# Side-chain variants of a minibinder against a bacterial lipoyl-binding domain

## The starting design and how it sits

The starting design is a minibinder of 82 residues that lays its first strand alongside a strand of the target, a bacterial lipoyl-binding domain-containing protein. All structures and effects described here are predictions of a structural model, plausible but untested by experiment.

Target sequence: MTVEEIHYKRSRFSTRLLENRLYTAGHSWLEHEEDDLWRIGFTKFAVRMLGEIVELGYETSTGAKVETGQVIGWTEGFKAVTDIFSPLTGRFEGFNPAVEGQVTLLTSDPYGKGWLFKIRGRPGEDCLDVQGYVTLLDTTIDKMLGQRHE

Starting design: SLRRRYLGDELERYEKDGKPYLRASNEKKGFAYLIDLSVNPPTAVYAERDENGDYKPVEDFKQKVTSVEVDKNGKVTVNLEI

Predicted complex (target, then binder):
């Protein structure tokens, strides 16, 4: 089985993206595992905007009901602190135990070993496929660079 | 959108190329956001303190500043949005 990647570059930002995942406007990815179980993590763009991630806080626990947009934790990098929002409604299935022991995985391998948590539920209508996320990145980066598009 | 906050311990107004700026810095860690006040909403770029003690931008990405707050103890919070 081969997971297809695309390679994205715009300005001084580059990343791989995985074609079989969903993405959110909050810059998280969702990967289907089984049944209604989803694995979630940060995109490299989110990690870039946080800087090297050094700390996590947990605001929910396994078995809790969560709603889309609910704060379920927070993370701190060198450049900022941000809340972690649930990207879907369902039941929380836990944070990644490997990250609990090694938070640097969120920075070094955000699409792989650095996954953040799992939720059992259905992705919302606002989730993007990989091309939708590419469009979002194009728009976001252009705004951040202050460029006009005519 | 990605909402974030930056926590600093000093806030200083300065001018660069005739434009007003704020520098919100964490002096202990040597990081700052340089905030361009000449645009609305203000925009910020991430900066690091160099060997001379000067804060220099290390990337070109501008982020929207939604608020800058200083509490009674001098703690600075910059709220950012992409």
């Amino acid at each position: 089985m081969t997971v297809e990647e695309i390679h994205y570059k715009r300005s001084r930002f580059s990343t791989r993206l995985l074609e079989n995942r969903l993405y959110t406007a909050g810059h998280s990815w969702l990967e289907h595992e089984e049944d209604d179980l989803w694995r979630i993590g940060f995109t490299k763009f989110a990690v870039r905007m946080l800087g090297e991630i050094v700390e996590l806080g947990y605001e929910t626990s396994t078995g809790a009901k969560v709603e889309t947009g609910q704060v379920i934790g927070w993370t701190e990098g060198f450049k900022a602190v941000t809340d972690i929002f649930s990207p879907l409604t369902g039941r929380f299935e836990g944070f990644n135990p490997a990250v609990e022991g090694q938070v640097t995985l969120l920075t070094s391998d955000p699409y792989g070993k650095g996954w953040l948590f799992k939720i059992r539920g259905r992705p919302g209508e606002d989730c993007l496929d990989v091309q939708g996320y590419v469009t979002l990145l194009d728009t976001t980066i252009d705004k951040m660079l202050g460029q006009r598009h005519e | 959108s990605l909402r974030r906050r930056y926590l600093g311990d000093e806030l200083e107004r300065y001018e660069k190329d005739g434009k007003p700026y704020l520098r919100a810095s964490n002096e202990k860690k040597g990081f700052a956001y340089l905030i361009d006040l000449s645009v609305n909403p203000p925009t910020a770029v991430y900066a690091e303190r160099d060997e001379n003690g000067d804060y220099k931008p290390v990337e070109d990405f501008k982020q929207k500043v939604t608020s800058v707050e200083v509490d009674k103890n001098g703690k600075v919070t910059v709220n950012l949005e992409i």

At the binder's N-terminus, Ser1, Arg3 and Arg5 form main-chain hydrogen bonds with Ala25, Thr82 and Val81 of the target, respectively. Between them, Leu2 rests against the target's Ala46 and Met49, and Arg4 lies across its Met49, Ala80 and Thr82. Around a target loop, binder Phe31 meets Phe78, binder Tyr33 and Tyr46 engage Lys79, and binder Lys29 pairs with the nearby Glu76.

The binder's C-terminal part faces the target's helices. Its Phe61 and Ile82 cover a nonpolar surface around the target's Met49 and Met144, and its Lys62 makes a backbone hydrogen bond with that same Met144. Binder Glu59 forms salt bridges with target Arg48 and Lys79.

Each variant is made from, and compared with, the best design so far, here called the template.

## F61V

In silico, the affinity of the F61V variant declines relative to the template. The binder's Phe61 projects from a loop to lie among Phe13, Met49, Met144 and Leu145 of the target. With valine the model cannot place the binder reliably, so the new contacts are unknown. A reasonable inference is that a short, branched side chain cannot fill the space occupied by the ring. Phe61 is retained.

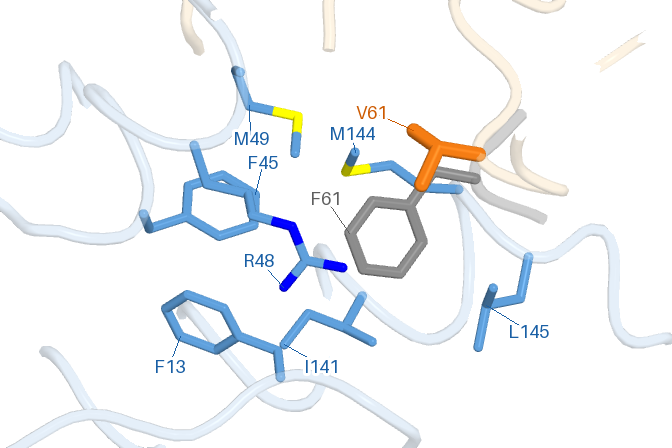
F61V, with the old side chain in gray, the new one in orange, and target residues including Phe13, Met49, Met144 and Leu145 in blue. Dashes in these pictures mark polar contacts in a single prediction; some don't hold up in repeat predictions, and the text doesn't count them.

## D60I

Taken alone, the D60I variant is expected to bind the target about as tightly as the template. Asp60, in the same binder loop, leans on the target's Leu145. Isoleucine keeps that contact and also reaches target Arg12, while binder Phe61 picks up target Arg48. Although a nonpolar side chain seems a more natural partner for leucine, the added contacts bring no evident benefit, and Asp60 stays.

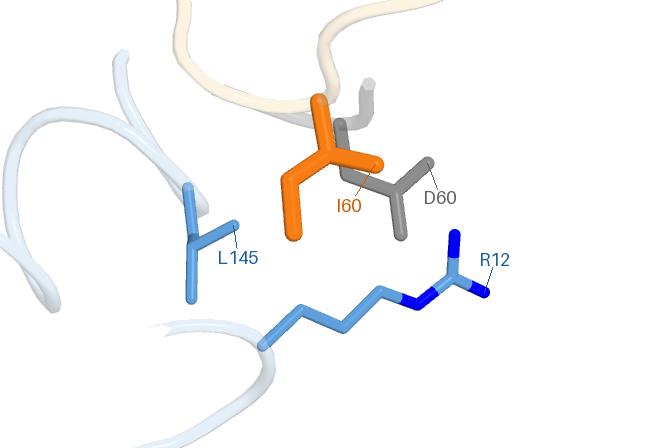
D60I beside the target's Arg12 and Leu145.

## Y6I

Engineered into the template, the Y6I mutation is predicted to preserve binding. Tyr6, in the binder's first strand, only grazes the target's Lys79, whereas isoleucine settles against its Ala80. Elsewhere, binder Leu7 comes into contact with target Val81, and binder Lys29 with target Phe78. These rearrangements appear to be worth little overall, and the mutation is not carried forward.

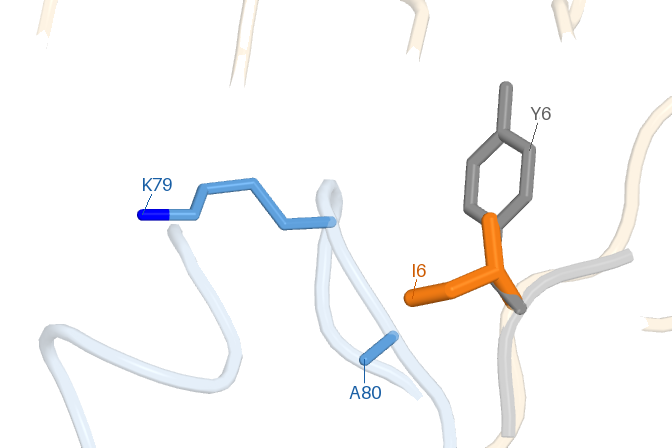
Y6I with Lys79 and Ala80 of the target.

## S1I

With S1I, the modelled interaction is undisturbed. The binder's first residue shares a backbone hydrogen bond with Ala25, in a target loop, and isoleucine makes the same bond as serine. The larger, nonpolar side chain finds no additional partner, which probably explains its lack of effect. The template keeps Ser1.

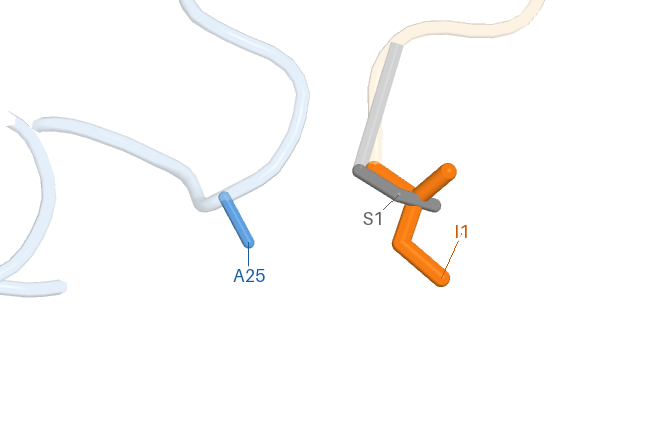
S1I next to the target's Ala25.

## S1Q

When the binder is modified through S1Q, its predicted affinity holds steady. Glutamine offers a longer polar side chain at the terminus, yet the contact remains the main-chain bond to target Ala25. Further along the binder, Leu7 replaces Arg5 in resting against the target's Val81, without apparent consequence. Serine again stays.

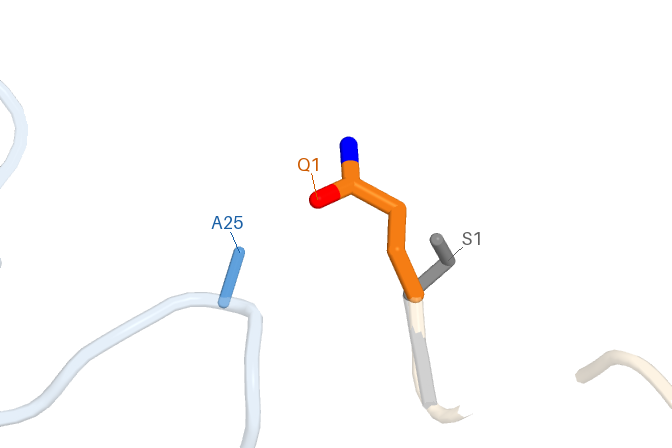
S1Q with Ala25 of the target.

## F31T

Set against the template, the F31T variant shows far superior computed binding. Phe31, in the binder's third strand, lies against the target's Phe78, whereas threonine makes only glancing contact with that ring. Binder Leu7 also gains a contact with target Val81, but the same contact accompanies Y6I and S1Q without benefit.

The contacts alone therefore do not explain so large a gain. One possibility is that the bulky phenylalanine crowds the target loop, while threonine, small and well suited to a β-strand, lets the surfaces settle together. F31T becomes part of the template.

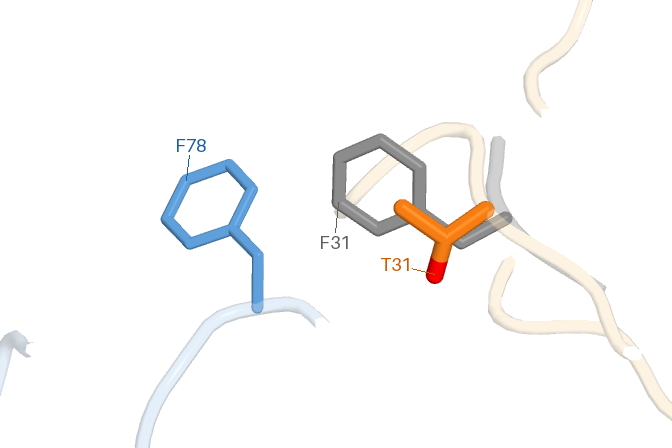
F31T facing the target's Phe78.

## F61V in the Thr31 background

In silico, affinity falls far below that of the template when F61V is introduced alongside Thr31. In this template the binder's Phe61 touches Met49, Ile141, Met144 and Leu145 of the target, and valine retains only Met144. The ring thus seems to span nonpolar side chains from separate target helices, which valine is too short to do. Since the substitution is unfavorable in both backgrounds, hydrophobic character without sufficient reach appears inadequate here. Phe61 is kept.

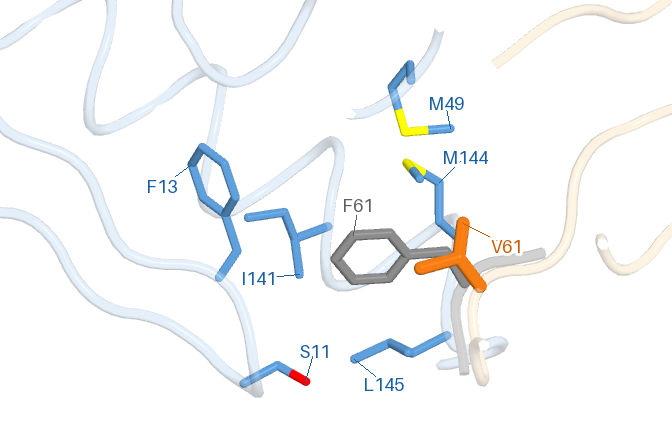
F61V amid target residues including Met49, Ile141, Met144 and Leu145.

## Y46S

Taken alone, the Y46S variant is predicted to bind far less tightly than the template. Tyr46, in the binder's fourth strand, lies along the target's Lys79, and serine exchanges this packing for a hydrogen bond to the same residue. An aromatic ring can shelter the long aliphatic stem of lysine, and a hydrogen bond that competes with water is probably poor compensation.

The change also spreads across the interface. The binder loses the contacts of Arg4 with the side chain of target Met49 and of Leu7 with target Val81, as well as the salt bridge from Lys29 to target Glu76. Relative to the template, it gains hydrogen bonds from Ser1 and Arg4 to the target backbone at Ala25 and Leu50, and a contact from Leu2 to target Ala46. Tyr46 may therefore help to set the binder's overall position, and it is retained.

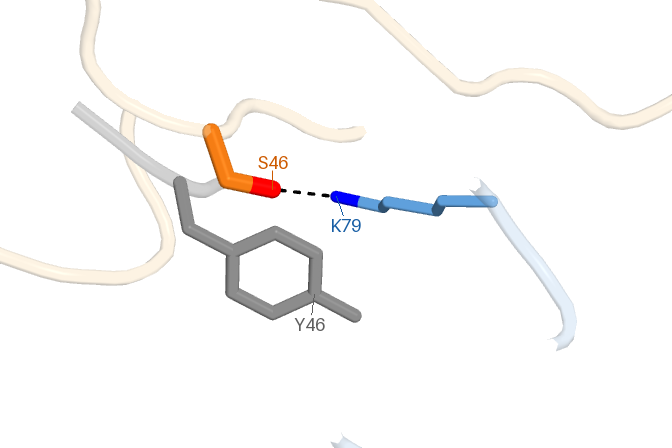
Y46S alongside Lys79 of the target.

## R3F

Engineered into the template, the R3F mutation tightens predicted binding. At this position in the binder's first strand, arginine and phenylalanine make the same main-chain hydrogen bond to the target's Thr82. The neighboring binder residue, Arg4, loses its hydrogen bond to the backbone of target Met49.

These contacts do not account for the improvement. Phenylalanine may stabilize the strand in its bound shape, or the removal of a positive charge may help, but both ideas are conjecture. R3F joins F31T in the template.

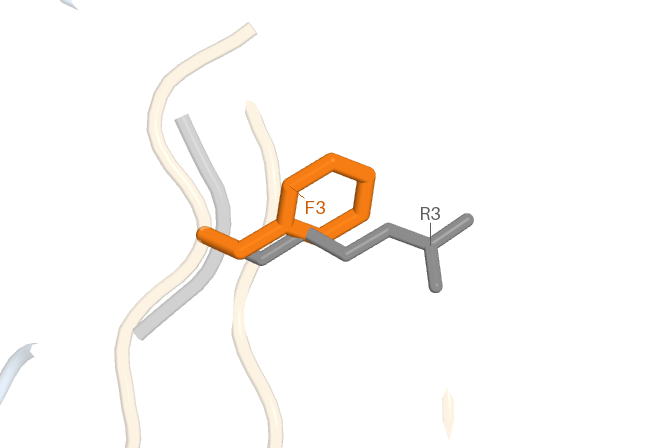
R3F, with no target residue near enough to be drawn.

## R4L

Owing to R4L, the modelled interaction is reinforced. Arg4, also in the binder's first strand, sits against Met49, Leu50 and Ala80 of the target, and leucine touches the same residues. The difference probably lies in chemistry: this patch is nonpolar, and in the current template the arginine no longer bonds to the backbone there. Leucine can cover the patch without the cost of drawing a charged group away from water. R4L is carried forward with F31T and R3F.

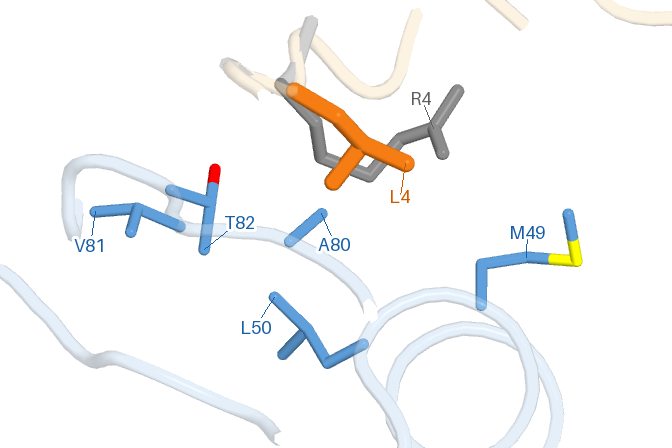
R4L with the target's Met49, Leu50, Ala80, Val81 and Thr82.

## S1G

The binder is next modified through S1G, and its computed affinity holds steady. Glycine has no side chain, yet it maintains the backbone hydrogen bond with the target's Ala25. Together with the isoleucine and glutamine variants, this suggests that the terminal position contributes through its main chain alone. Ser1 remains.

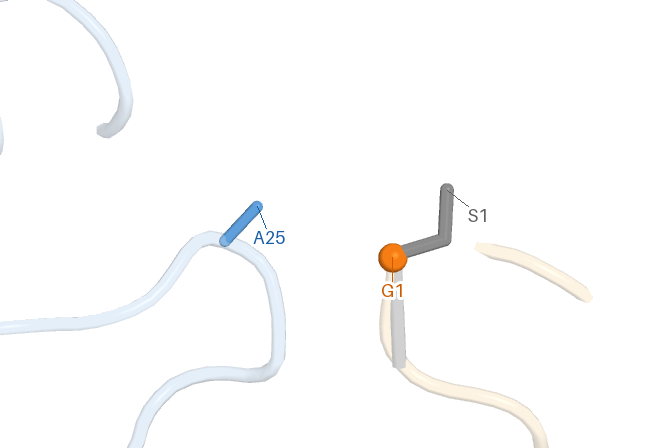
S1G near Ala25 of the target.

## K16D

The K16D variant is set against the template, and the two are indistinguishable in predicted binding. Position 16 lies far along the binder's first strand, where neither lysine nor aspartate makes a lasting contact with the target. The charge reversal presumably occurs too far from the interface to matter, and it is not adopted.

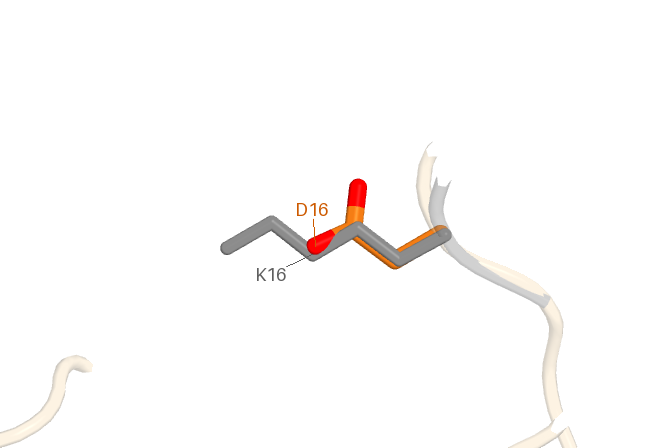
K16D, with no target residue close enough to appear.

## K19E

In silico, the affinity of the K19E variant is on par with that of the template. This charge reversal falls in the binder's second strand. Glutamate could in principle pair with the target's Arg148, which lies in the vicinity, but neither the old nor the new side chain engages the target consistently. Lys19 is kept.

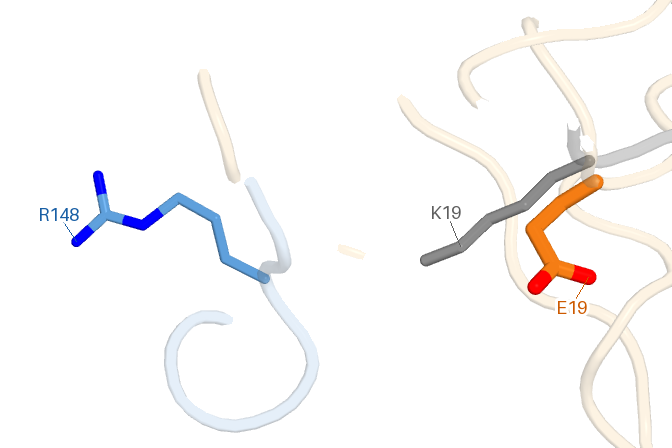
K19E and the target's Arg148.

## V39W

Taken alone, the V39W variant may well bind as tightly as the template, according to the model. Val39 occupies a binder loop near the target's C-terminal tail and has no stable contact with it. Tryptophan forms none either, despite its much larger surface, perhaps because the largely polar tail offers no pocket for the ring. The template is unchanged.

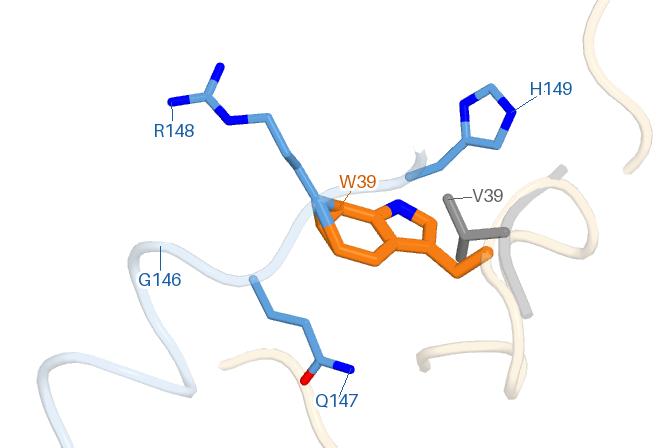
V39W with Gly146, Gln147, Arg148 and His149 of the target.

## N40K

Introduced into the template, the N40K mutation is expected to leave binding much as it is. Asn40, in the same binder loop, has no persistent partner on the target. Lysine brings a positive charge into the neighborhood of the target's terminal Glu150, but no durable salt bridge results. Asn40 stays.

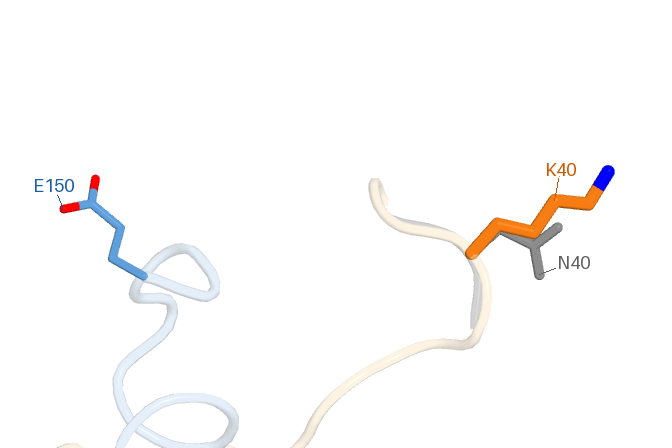
N40K and Glu150 of the target.

## R5K

With R5K, the predicted strength of the interaction is undisturbed. Arg5, in the binder's first strand, shares a backbone hydrogen bond with the target's Val81 and forms a salt bridge with its Asp83. Lysine preserves the backbone bond but loses the bridge. That ion pair therefore seems to add little, as is common for charges exposed to water. Arg5 is retained.

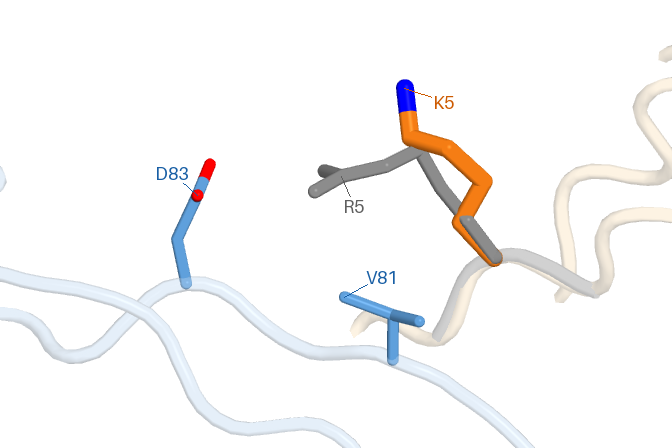
R5K beside the target's Val81 and Asp83.

## The resulting design

The best design of the series carries R3F, R4L and F31T. It is predicted to bind far better than the starting design, and its interface is modelled with confidence.

Final design: SLFLRYLGDELERYEKDGKPYLRASNEKKGTAYLIDLSVNPPTAVYAERDENGDYKPVEDFKQKVTSVEVDKNGKVTVNLEI

The first strand keeps its backbone bonds to the target, with Leu4 against the target's Met49, Leu50 and Ala80. In this complex, binder Thr31 does rest against target Phe78, as does binder Lys29, which also bonds to that residue's backbone. Binder Gln63 joins the side chains gathered around target Met49.

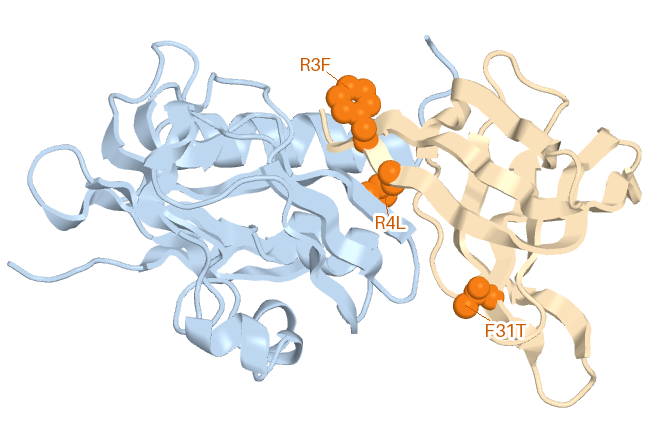
The whole final complex, with the target in pale blue, the binder in pale orange and the side chains changed by R3F, R4L and F31T as orange spheres.

## What this target wants from a binder

The predictions favor a binder that pairs a strand with the target's Val81 and Thr82 and covers the nonpolar surface around its Met49 and Met144. On the binder, this calls for a large hydrophobic ring at position 61, a nonpolar side chain such as leucine at position 4, and an aromatic residue at position 46 to lie along target Lys79. The compact threonine is preferred to phenylalanine at position 31, and phenylalanine to arginine at position 3, although the reasons remain uncertain. Binder Leu2, Tyr33, Glu59, Lys62 and Ile82 also line the interface, but no variant tests them.

The models disfavor shrinking the binder's Phe61 or Tyr46, even in exchange for a hydrogen bond at the latter, and suggest keeping charge away from position 4 and bulk away from position 31. They are indifferent to the substitutions examined at binder positions 1, 5, 6 and 60, and at positions 16, 19, 39 and 40 outside the interface. Predicted affinity appears to depend most on matching the size and polarity of a few side chains to the target surface beneath them.